Engineer: One helical aspartate sits amid contacts from all three binding loops of our nanobody. It belongs to the target, tRNA pseudouridine synthase A from Planctomycetia.

Target: MSERTVQLVVSYDGTNYAGWQIQNDQPTIQESIETALLSITGEKIRVTGSGRTDSGVHAIGQVVSFRTESKLSADVLRRALNAELPADIVVRSSRNAASHFNAIDCAIKKRYRYLVQEGRVNDVFSRQYAWFVKKELDFDAMQAAAQHLIGEHDFASFEAAGSERVSTVRHVYDLEVLKSERHEFDKIAIEVEANGFLYNMVRIIVGTLVEVGKGKRPPEWVAEVLAAKDRTIGGMTAPAHGLYLLRVDYPESCWLD

Starting nanobody: QVQLQESGGGLVQAGDSLRLSCAASGRTFSDLRMGWFRQAPGKEREFVAASSDYDYYADSVKGRFTISRNNAKNTVYLQMNSLKPEDTAVYYCVARDEDESGYVGLPSAWDYWGQGTQVTVSS

Co-folded model of the target and the binder:
């Protein structure tokens, strides 16, 4: 069999893209990668991404899988892809994977980061990379509120309105509220790791935690939101441009090298 | 909100074949990842097969079992050939969203479970 499976780790600035998923007449991350692969290998290759990031959402470690008959090594493919791709998309690493590897079906867990810039003055250089909240946020209250969401719960309150999923139960393994102090601008990073995520789940969690950070709700309110199983009870959906897919984890058996 | 109904179980002799069916309702079938697990008496639930762009099989059933689906009938099938007494178990149809990330071999990766159908293979 001359066909093999390749895994890529891809970073991208989502600002100028209509998300991951190919759509008619709009720039997408998936189409950019597939077009580059056609140019490099001469093959019409369909790629699989571990998570469909929405328009404006960024990635540090999106995982991509595809099958190819190309004789080019994984490292040569990485270098060739980086020569073909626009400057806002980069292949960070590549490897040969087991024939059963699929970026969606083999994923164990995912981690996201959301960046909030707090305070009275916007950092113009991060306007497309962090959500500016014009208020001093209560970090300790947000940290306390976040603890209610760790564990296995029904996250129906944290799913986009009108969305339907097979199940709204997810296991959040970790949810951290991290303060990053810079002399000019303060940022809060909210990192969440789970077995899977509902549509807009991270952005709704962030919007809900920010209501606590503003002092509009006490930390215990987040437990009430979770228990309500009603999207209308929690906070707003935070903007896409603050969100980053950090990494996706896979069993070691997925790798050949 | 997803309902799974298995059928086709029964008592057969070692070496026989059996085809299980699972009808799904409550969601658009093309949006569902489908699979099969089984549970023998006194044992934990064990992965059997999952239908994707790559059909996944447990090592113990590779070459003997085939998963397939008919989207027009909203049905997934498990064709079980060369049955052994060790295949005796309750077989569960399972489903999740097609774009839901998770390792198909783990019971926790599947949101919906049918009630199960008994397969008994006598020697």
């Amino acid at each position: 069999m001359s066909e093999r499976t390749v895994q890529l780790v891809v970073s991208y600035d989502g600002t100028n893209y209509a998300g991951w998923q190919i759509q008619n007449d709009q720039p997408t991350i998936q189409e950019s990668i597939e077009t580059a692969l056609l140019s490099i290998t001469g093959e019409k290759i369909r790629v699989t991404g571990s998570g469909r990031t929405d328009s404006g959402v960024h990635a540090i470690g999106q995982v991509v899988s595809f099958r190819t008959e190309s004789k080019l090594s994984a490292d040569v493919l990485r270098r060739a892809l980086n020569a073909e791709l626009p400057a806002d998309i980069v292949v960070r690493s590549s490897r040969n994977a087991a024939s059963h590897f699929n970026a969606i079906d083999c994923a164990i867990k995912k981690r996201y980061r959301y960046l909030v810039q707090e305070g009275r003055v916007n950092d113009v250089f991060s306007r497309q990379y962090a959500w500016f909240v014009k208020k001093e946020l209560d970090f300790d209250a947000m940290q306390a509120a976040a603890q209610h969401l760790i564990g296995e719960h029904d996250f129906a309150s944290f799913e986009a309105a009108g969305s339907e999923r097979v199940s709204t139960v997810r296991h959040v393994y970790d949810l951290e509220v991290l303060k990053s102090e810079r002399h000019e601008f303060d940022k809060i990073a909210i990192e969440v790791e789970a077995n899977g995520f509902l549509y807009n789940m991270v952005r709704i969690i962030v919007g809900t935690l920010v209501e606590v950070g503003k002092g509009k709700r006490p930390p215990e309110w987040v437990a009430e939101v979770l228990a309500a199983k009603d999207r209308t009870i929690g906070g707003m959906t935070a903007p896409a441009h603050g969100l980053y897919l950090l990494r996706v984890d896979y069993p070691e058996s997925c790798w050949l090298d | 909100q997803v309902q799974l109904q298995e059928s086709g179980g029964g008592l057969v002799q070692a070496g026989d074949s059996l085809r299980l069916s699972c009808a799904a309702s409550g969601r658009t079938f093309s949006d569902l990842r489908m699979g099969w697990f089984r549970q023998a008496p006194g044992k934990e639930r064990e992965f059997v097969a999952a239908s994707s762009d790559y059909d996944y099989y447990a090592d113990s059933v590779k070459g003997r079992f085939t998963i397939s689906r008919n989207n027009a009938k909203n049905t997934v099938y498990l064709q079980m050939n060369s049955l052994k007494p060790e295949d005796t178990a309750v077989y569960y149809c399972v489903a999740r969203d097609e774009d839901e990330s998770g390792y198909v071999g783990l019971p926790s990766a599947w949101d919906y479970w049918g009630q199960g159908t008994q397969v008994t293979v006598s020697s």

How do they meet?

Analyst: That aspartate is target Asp105, which forms salt bridges with binder Arg33 and Arg96. Binder Gly102, Tyr103 and Val104 hydrogen-bond to the backbone around it. Numbering is sequential along each chain, not an antibody scheme. All structures and binding effects here are computed, not measured.

Engineer: What does R33Q+R96L, in CDR1 and CDR3, do?

Analyst: It is predicted to weaken binding greatly. Neither replacement can form a salt bridge with target Asp105, and no reliable pose emerges. Losing positive charge is a plausible cause.

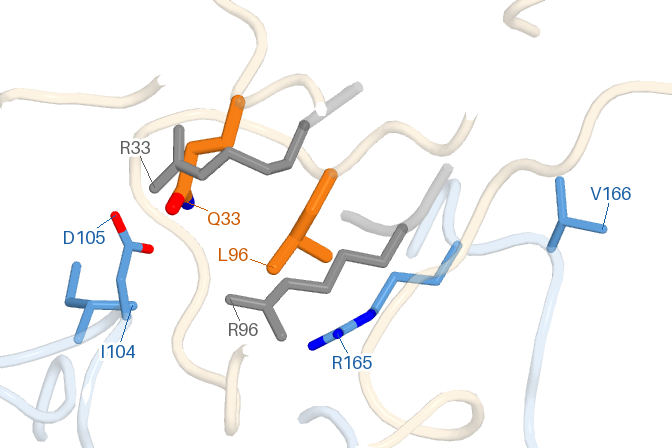
R33Q+R96L near target Asp105 and Arg165, with old side chains gray, new ones orange and target residues blue. In every panel, a dashed line is a polar contact in that particular model; a bond that most other predictions lack is treated as absent in the text.

Engineer: And S52D+L106F, in CDR2 and CDR3?

Analyst: Predicted affinity falls sharply, and placement becomes uncertain. Binder Ser52 hydrogen-bonds to target Asp105, which another aspartate would probably repel. Binder Leu106 has no consistent contact, though its mutation may contribute.

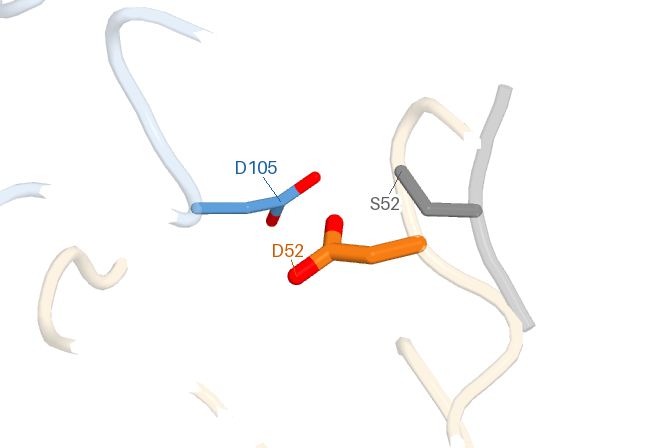
S52D laid onto the baseline pose beside target Asp105.

Engineer: What about S52A+D53H, both in CDR2?

Analyst: The predicted effect is positive, making this the baseline. Binder Ala52 gives up serine's hydrogen bond, and binder Arg33 loses its salt bridge. However, histidine replaces an acid close to target Asp105, hydrogen-bonds to that residue, and packs against it and target Asn102 and Ile104. Relieved repulsion may help.

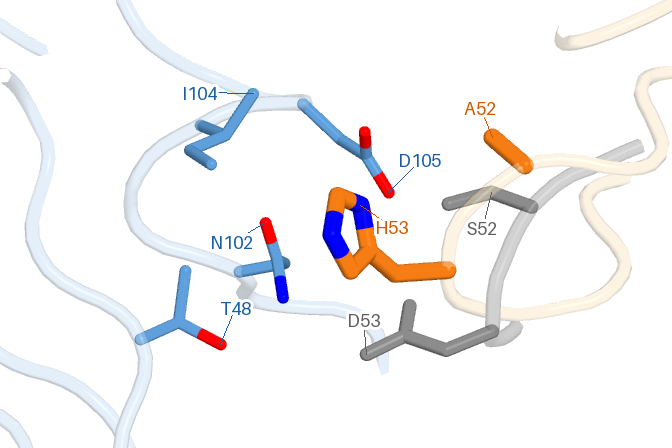
S52A+D53H with target Asn102, Ile104 and Asp105.

Engineer: How does Y56F+Y103N fare?

Analyst: It is predicted to be severely damaging, leaving no dependable pose. In CDR2, phenylalanine lacks the hydroxyl that lets binder Tyr56 bond to target Asp105 and the His100 backbone. In CDR3, asparagine removes a ring resting on target Cys106. Either loss could matter.

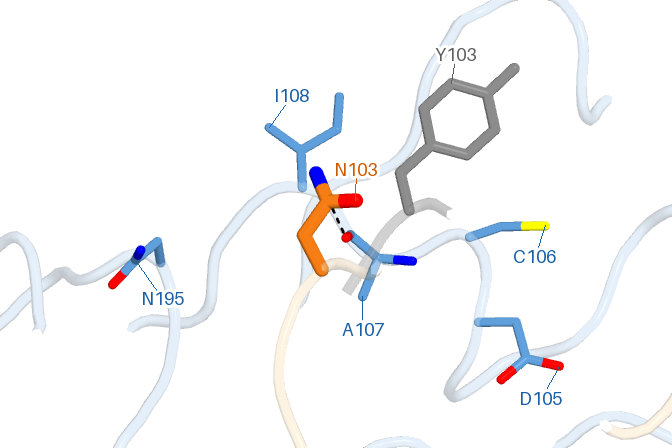
Y103N beside target Cys106, Ala107 and Ile108.

Engineer: And Y56W+G102E?

Analyst: The predicted effect is strongly negative, with the arrangement unresolved. Tryptophan also lacks tyrosine's hydroxyl, while glutamate may crowd the backbone bond between binder Gly102 and target Ile104. This candidate cannot separate the two.

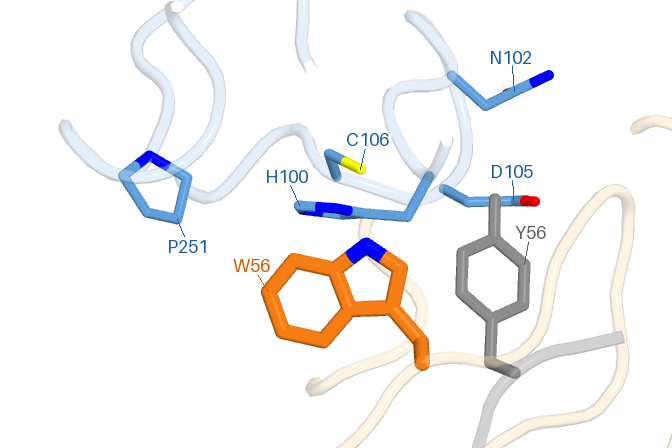
Y56W near target His100, Asn102 and Asp105.

Engineer: What happens with the reversion H53D?

Analyst: Predicted affinity falls. Aspartate bonds to target Arg67 and Asn102, and binder Arg33 regains its salt bridge, but histidine's contacts with target Ile104 and Asp105 disappear. This isolates binder His53 as useful, and it stays.

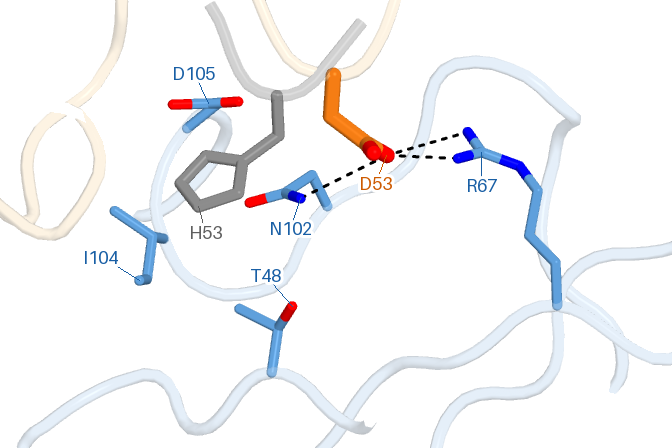
H53D among target Arg67, Asn102, Ile104 and Asp105.

Engineer: What about Y56D alone?

Analyst: It is predicted to diminish binding greatly, and the nanobody has no trustworthy placement. The ring lying against target His100 and Asp105 gives way to an acid. Lost packing, lost hydrogen bonds and repulsion could all contribute.

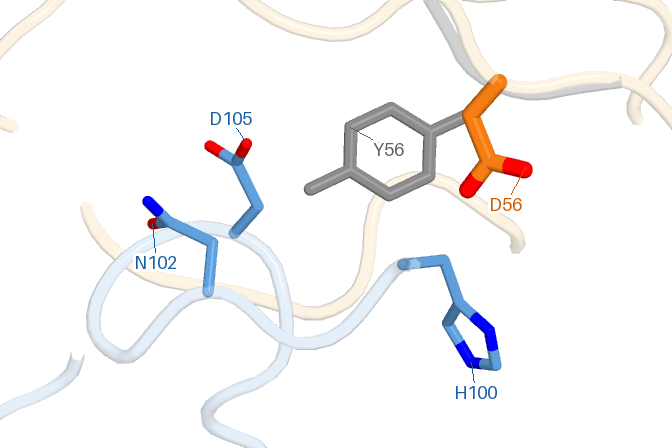
Y56D laid onto the baseline pose near target His100 and Asp105.

Engineer: And S108D+Y112V, in CDR3?

Analyst: Predicted affinity rises substantially, and both mutations enter the baseline. Binder Asp108 grazes target Tyr173 and Asn195, whereas serine has no stable contact. Valine, like tyrosine, rests on target Val166. Binder Asp97 also gains contacts with target Arg165 and Val166, so the loop may settle better, though neither mutation earns the credit alone.

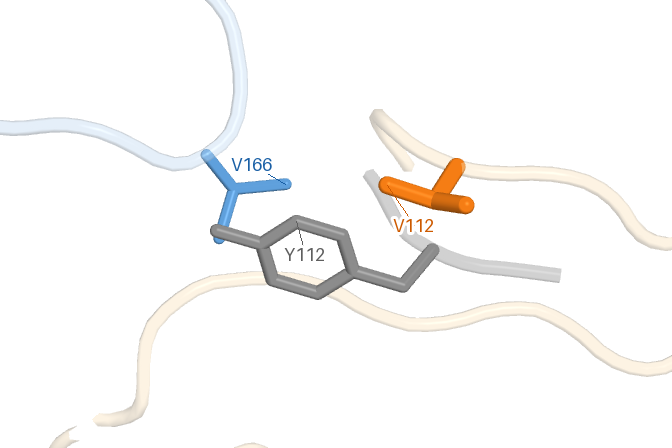
Y112V beside target Val166.

Engineer: What does the neighboring A109G do?

Analyst: It is predicted to boost binding and is carried forward. Neither residue consistently touches the target, so the effect looks indirect. Glycine's flexibility may permit the new contacts, including binder Asp108 bonding to target His171 and binder Val2, in the framework, meeting target Val166.

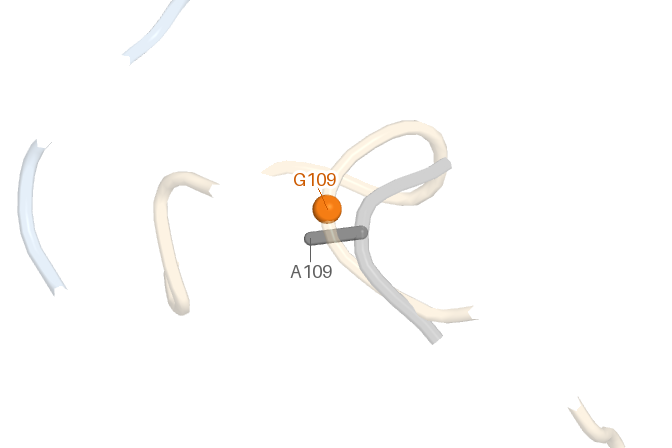
A109G, with no target residue close enough to draw.

Engineer: How about V104H, also in CDR3?

Analyst: It is predicted to be advantageous and joins the baseline. Histidine keeps valine's backbone bond with target Asp105 and adds a hydrogen bond to that residue's backbone. Binder Arg33 takes over the salt bridge from binder Arg96, which now bonds to the backbone of target Asn195.

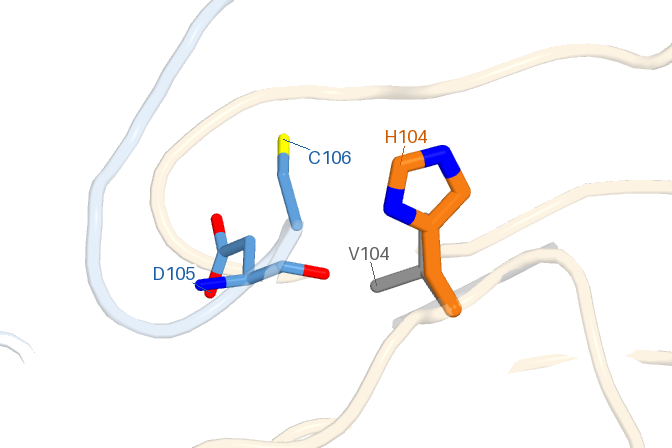
V104H with target Asp105 and Cys106.

Engineer: And Y103W?

Analyst: This is predicted to weaken binding. Both rings lie against target Cys106, Ile108 and Pro251, and the backbone bond to target Ala107 persists. The contacts don't explain the decline.

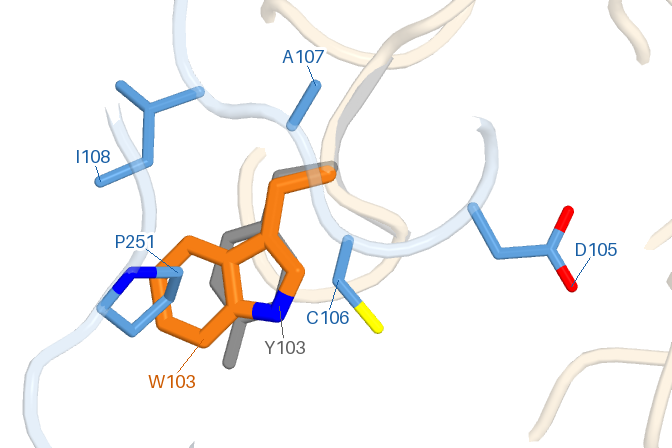
Y103W near target Cys106, Ile108 and Pro251.

Engineer: What about D97W+H104R, within the same loop?

Analyst: Predicted affinity falls steeply, and no convincing complex forms. Tryptophan cannot reproduce binder Asp97's salt bridge to target Arg165, and arginine may fit poorly where histidine meets the target backbone. Either could be responsible.

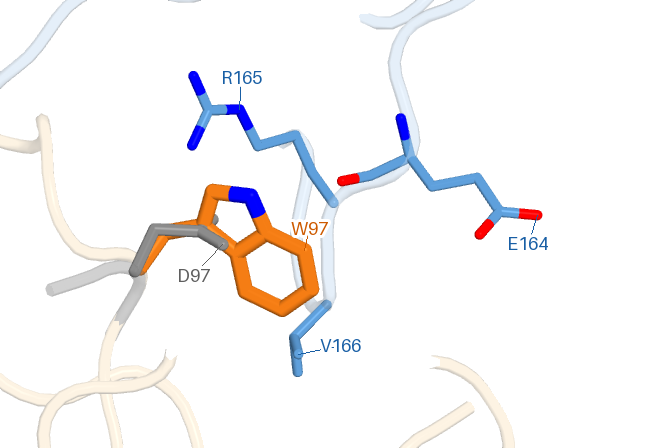
D97W beside target Glu164, Arg165 and Val166.

Engineer: What does R33F do?

Analyst: The predicted effect is strongly negative. Phenylalanine only brushes target Asp105, and a restored salt bridge from binder Arg96 does not compensate. Arginine seems to suit this polar spot, although an earlier candidate improves while losing its salt bridge, so that bond may not be the whole explanation.

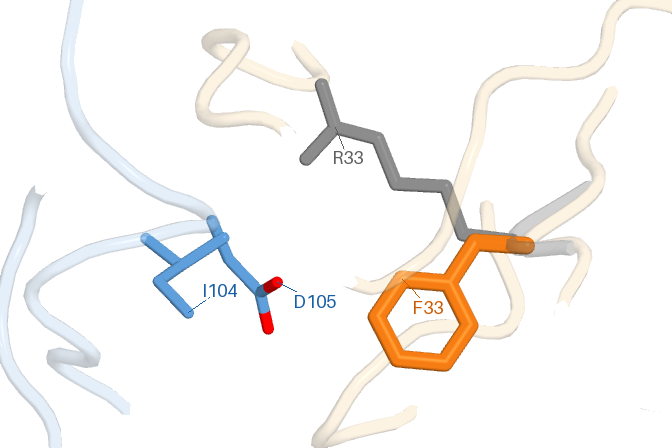
R33F with target Ile104 and Asp105.

Engineer: And Y54H, in CDR2?

Analyst: It is predicted to be tolerated, with essentially no change, so the baseline keeps tyrosine. Histidine retains packing on target His100 but loses target Asn102, suggesting that this second contact is dispensable.

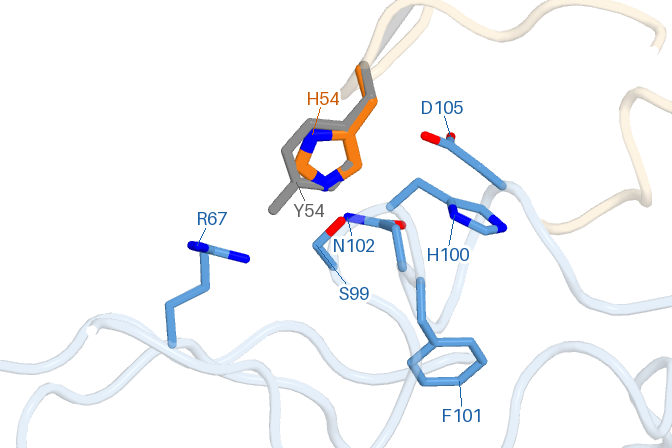
Y54H near target His100 and Asn102.

Engineer: How does A52G+D99W, in CDR2 and CDR3, fare?

Analyst: It is predicted to diminish binding. Glycine, like alanine, scarcely reaches target Asp105. Tryptophan lies against target Arg52 and Arg165 but forfeits aspartate's salt bridges to both, and binder Asp97 loses its bridge too. Lost charge pairing is a likely cause, though glycine may contribute.

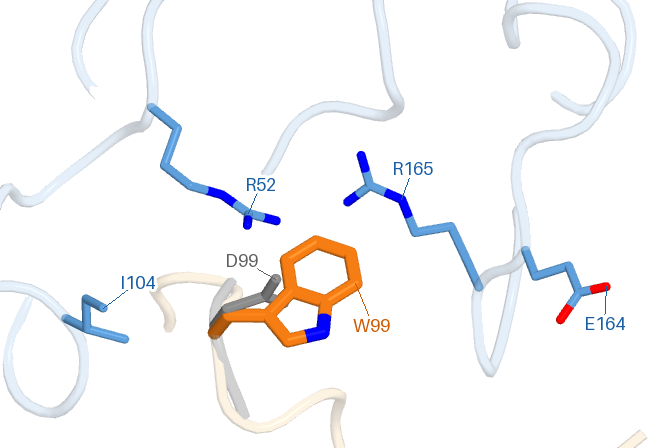
D99W with target Arg52 and Arg165.

Engineer: And Y54W+R96K?

Analyst: The predicted effect is negative. Tryptophan keeps contact with target His100 and trades target Asn102 for Arg67. Lysine loses arginine's bond to the backbone of target Asn195 and merely skims target Val166. Their separate effects are unknown.

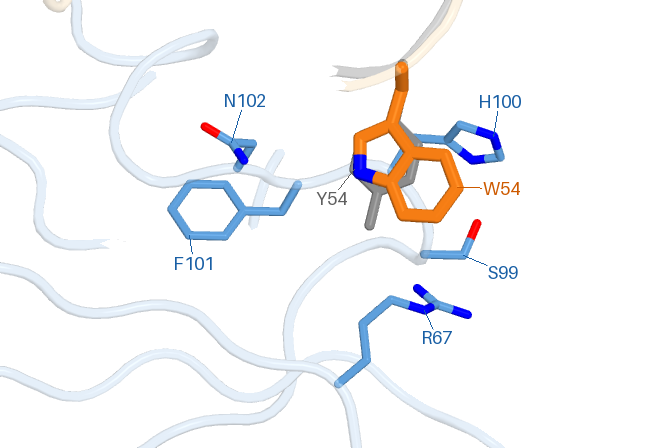
Y54W near target Arg67, His100 and Asn102.

Engineer: Which candidate comes out best overall?

Analyst: The one carrying S52A+D53H+V104H+S108D+A109G+Y112V. It is predicted to bind far better than the start, with a confidently modelled interface.

Its sequence: QVQLQESGGGLVQAGDSLRLSCAASGRTFSDLRMGWFRQAPGKEREFVAASAHYDYYADSVKGRFTISRNNAKNTVYLQMNSLKPEDTAVYYCVARDEDESGYHGLPDGWDVWGQGTQVTVSS

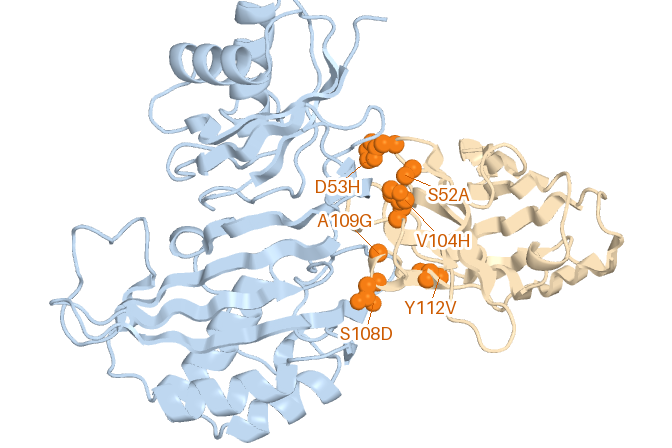
The whole final complex, with the target pale blue, the binder pale orange and mutated side chains as orange spheres.

Engineer: What does this target want from a binder?

Analyst: The predictions favor surrounding target Asp105 with positive charge and hydrogen-bond donors: binder Arg33, His53, Tyr56 and His104. Alongside, they favor backbone pairing through binder positions 102 to 104, with glycine retained at 102 and tyrosine preferred to tryptophan at 103.

The target's basic patch of Arg52, Arg165 and Arg170 pairs with acids, namely binder Asp97, Asp99, Glu100 and Asp111, although none is tested alone. Further along CDR3, the predictions favor Gly109 and the combination of Asp108 with Val112. Binder position 54 accepts tyrosine or histidine.

They argue against acids at binder positions 53 and 56, and probably 52, all near target Asp105. They also disfavor phenylalanine at binder position 33 and, on the evidence of paired mutations only, replacing binder Arg96 or trading the salt-bridging CDR3 aspartates for tryptophan.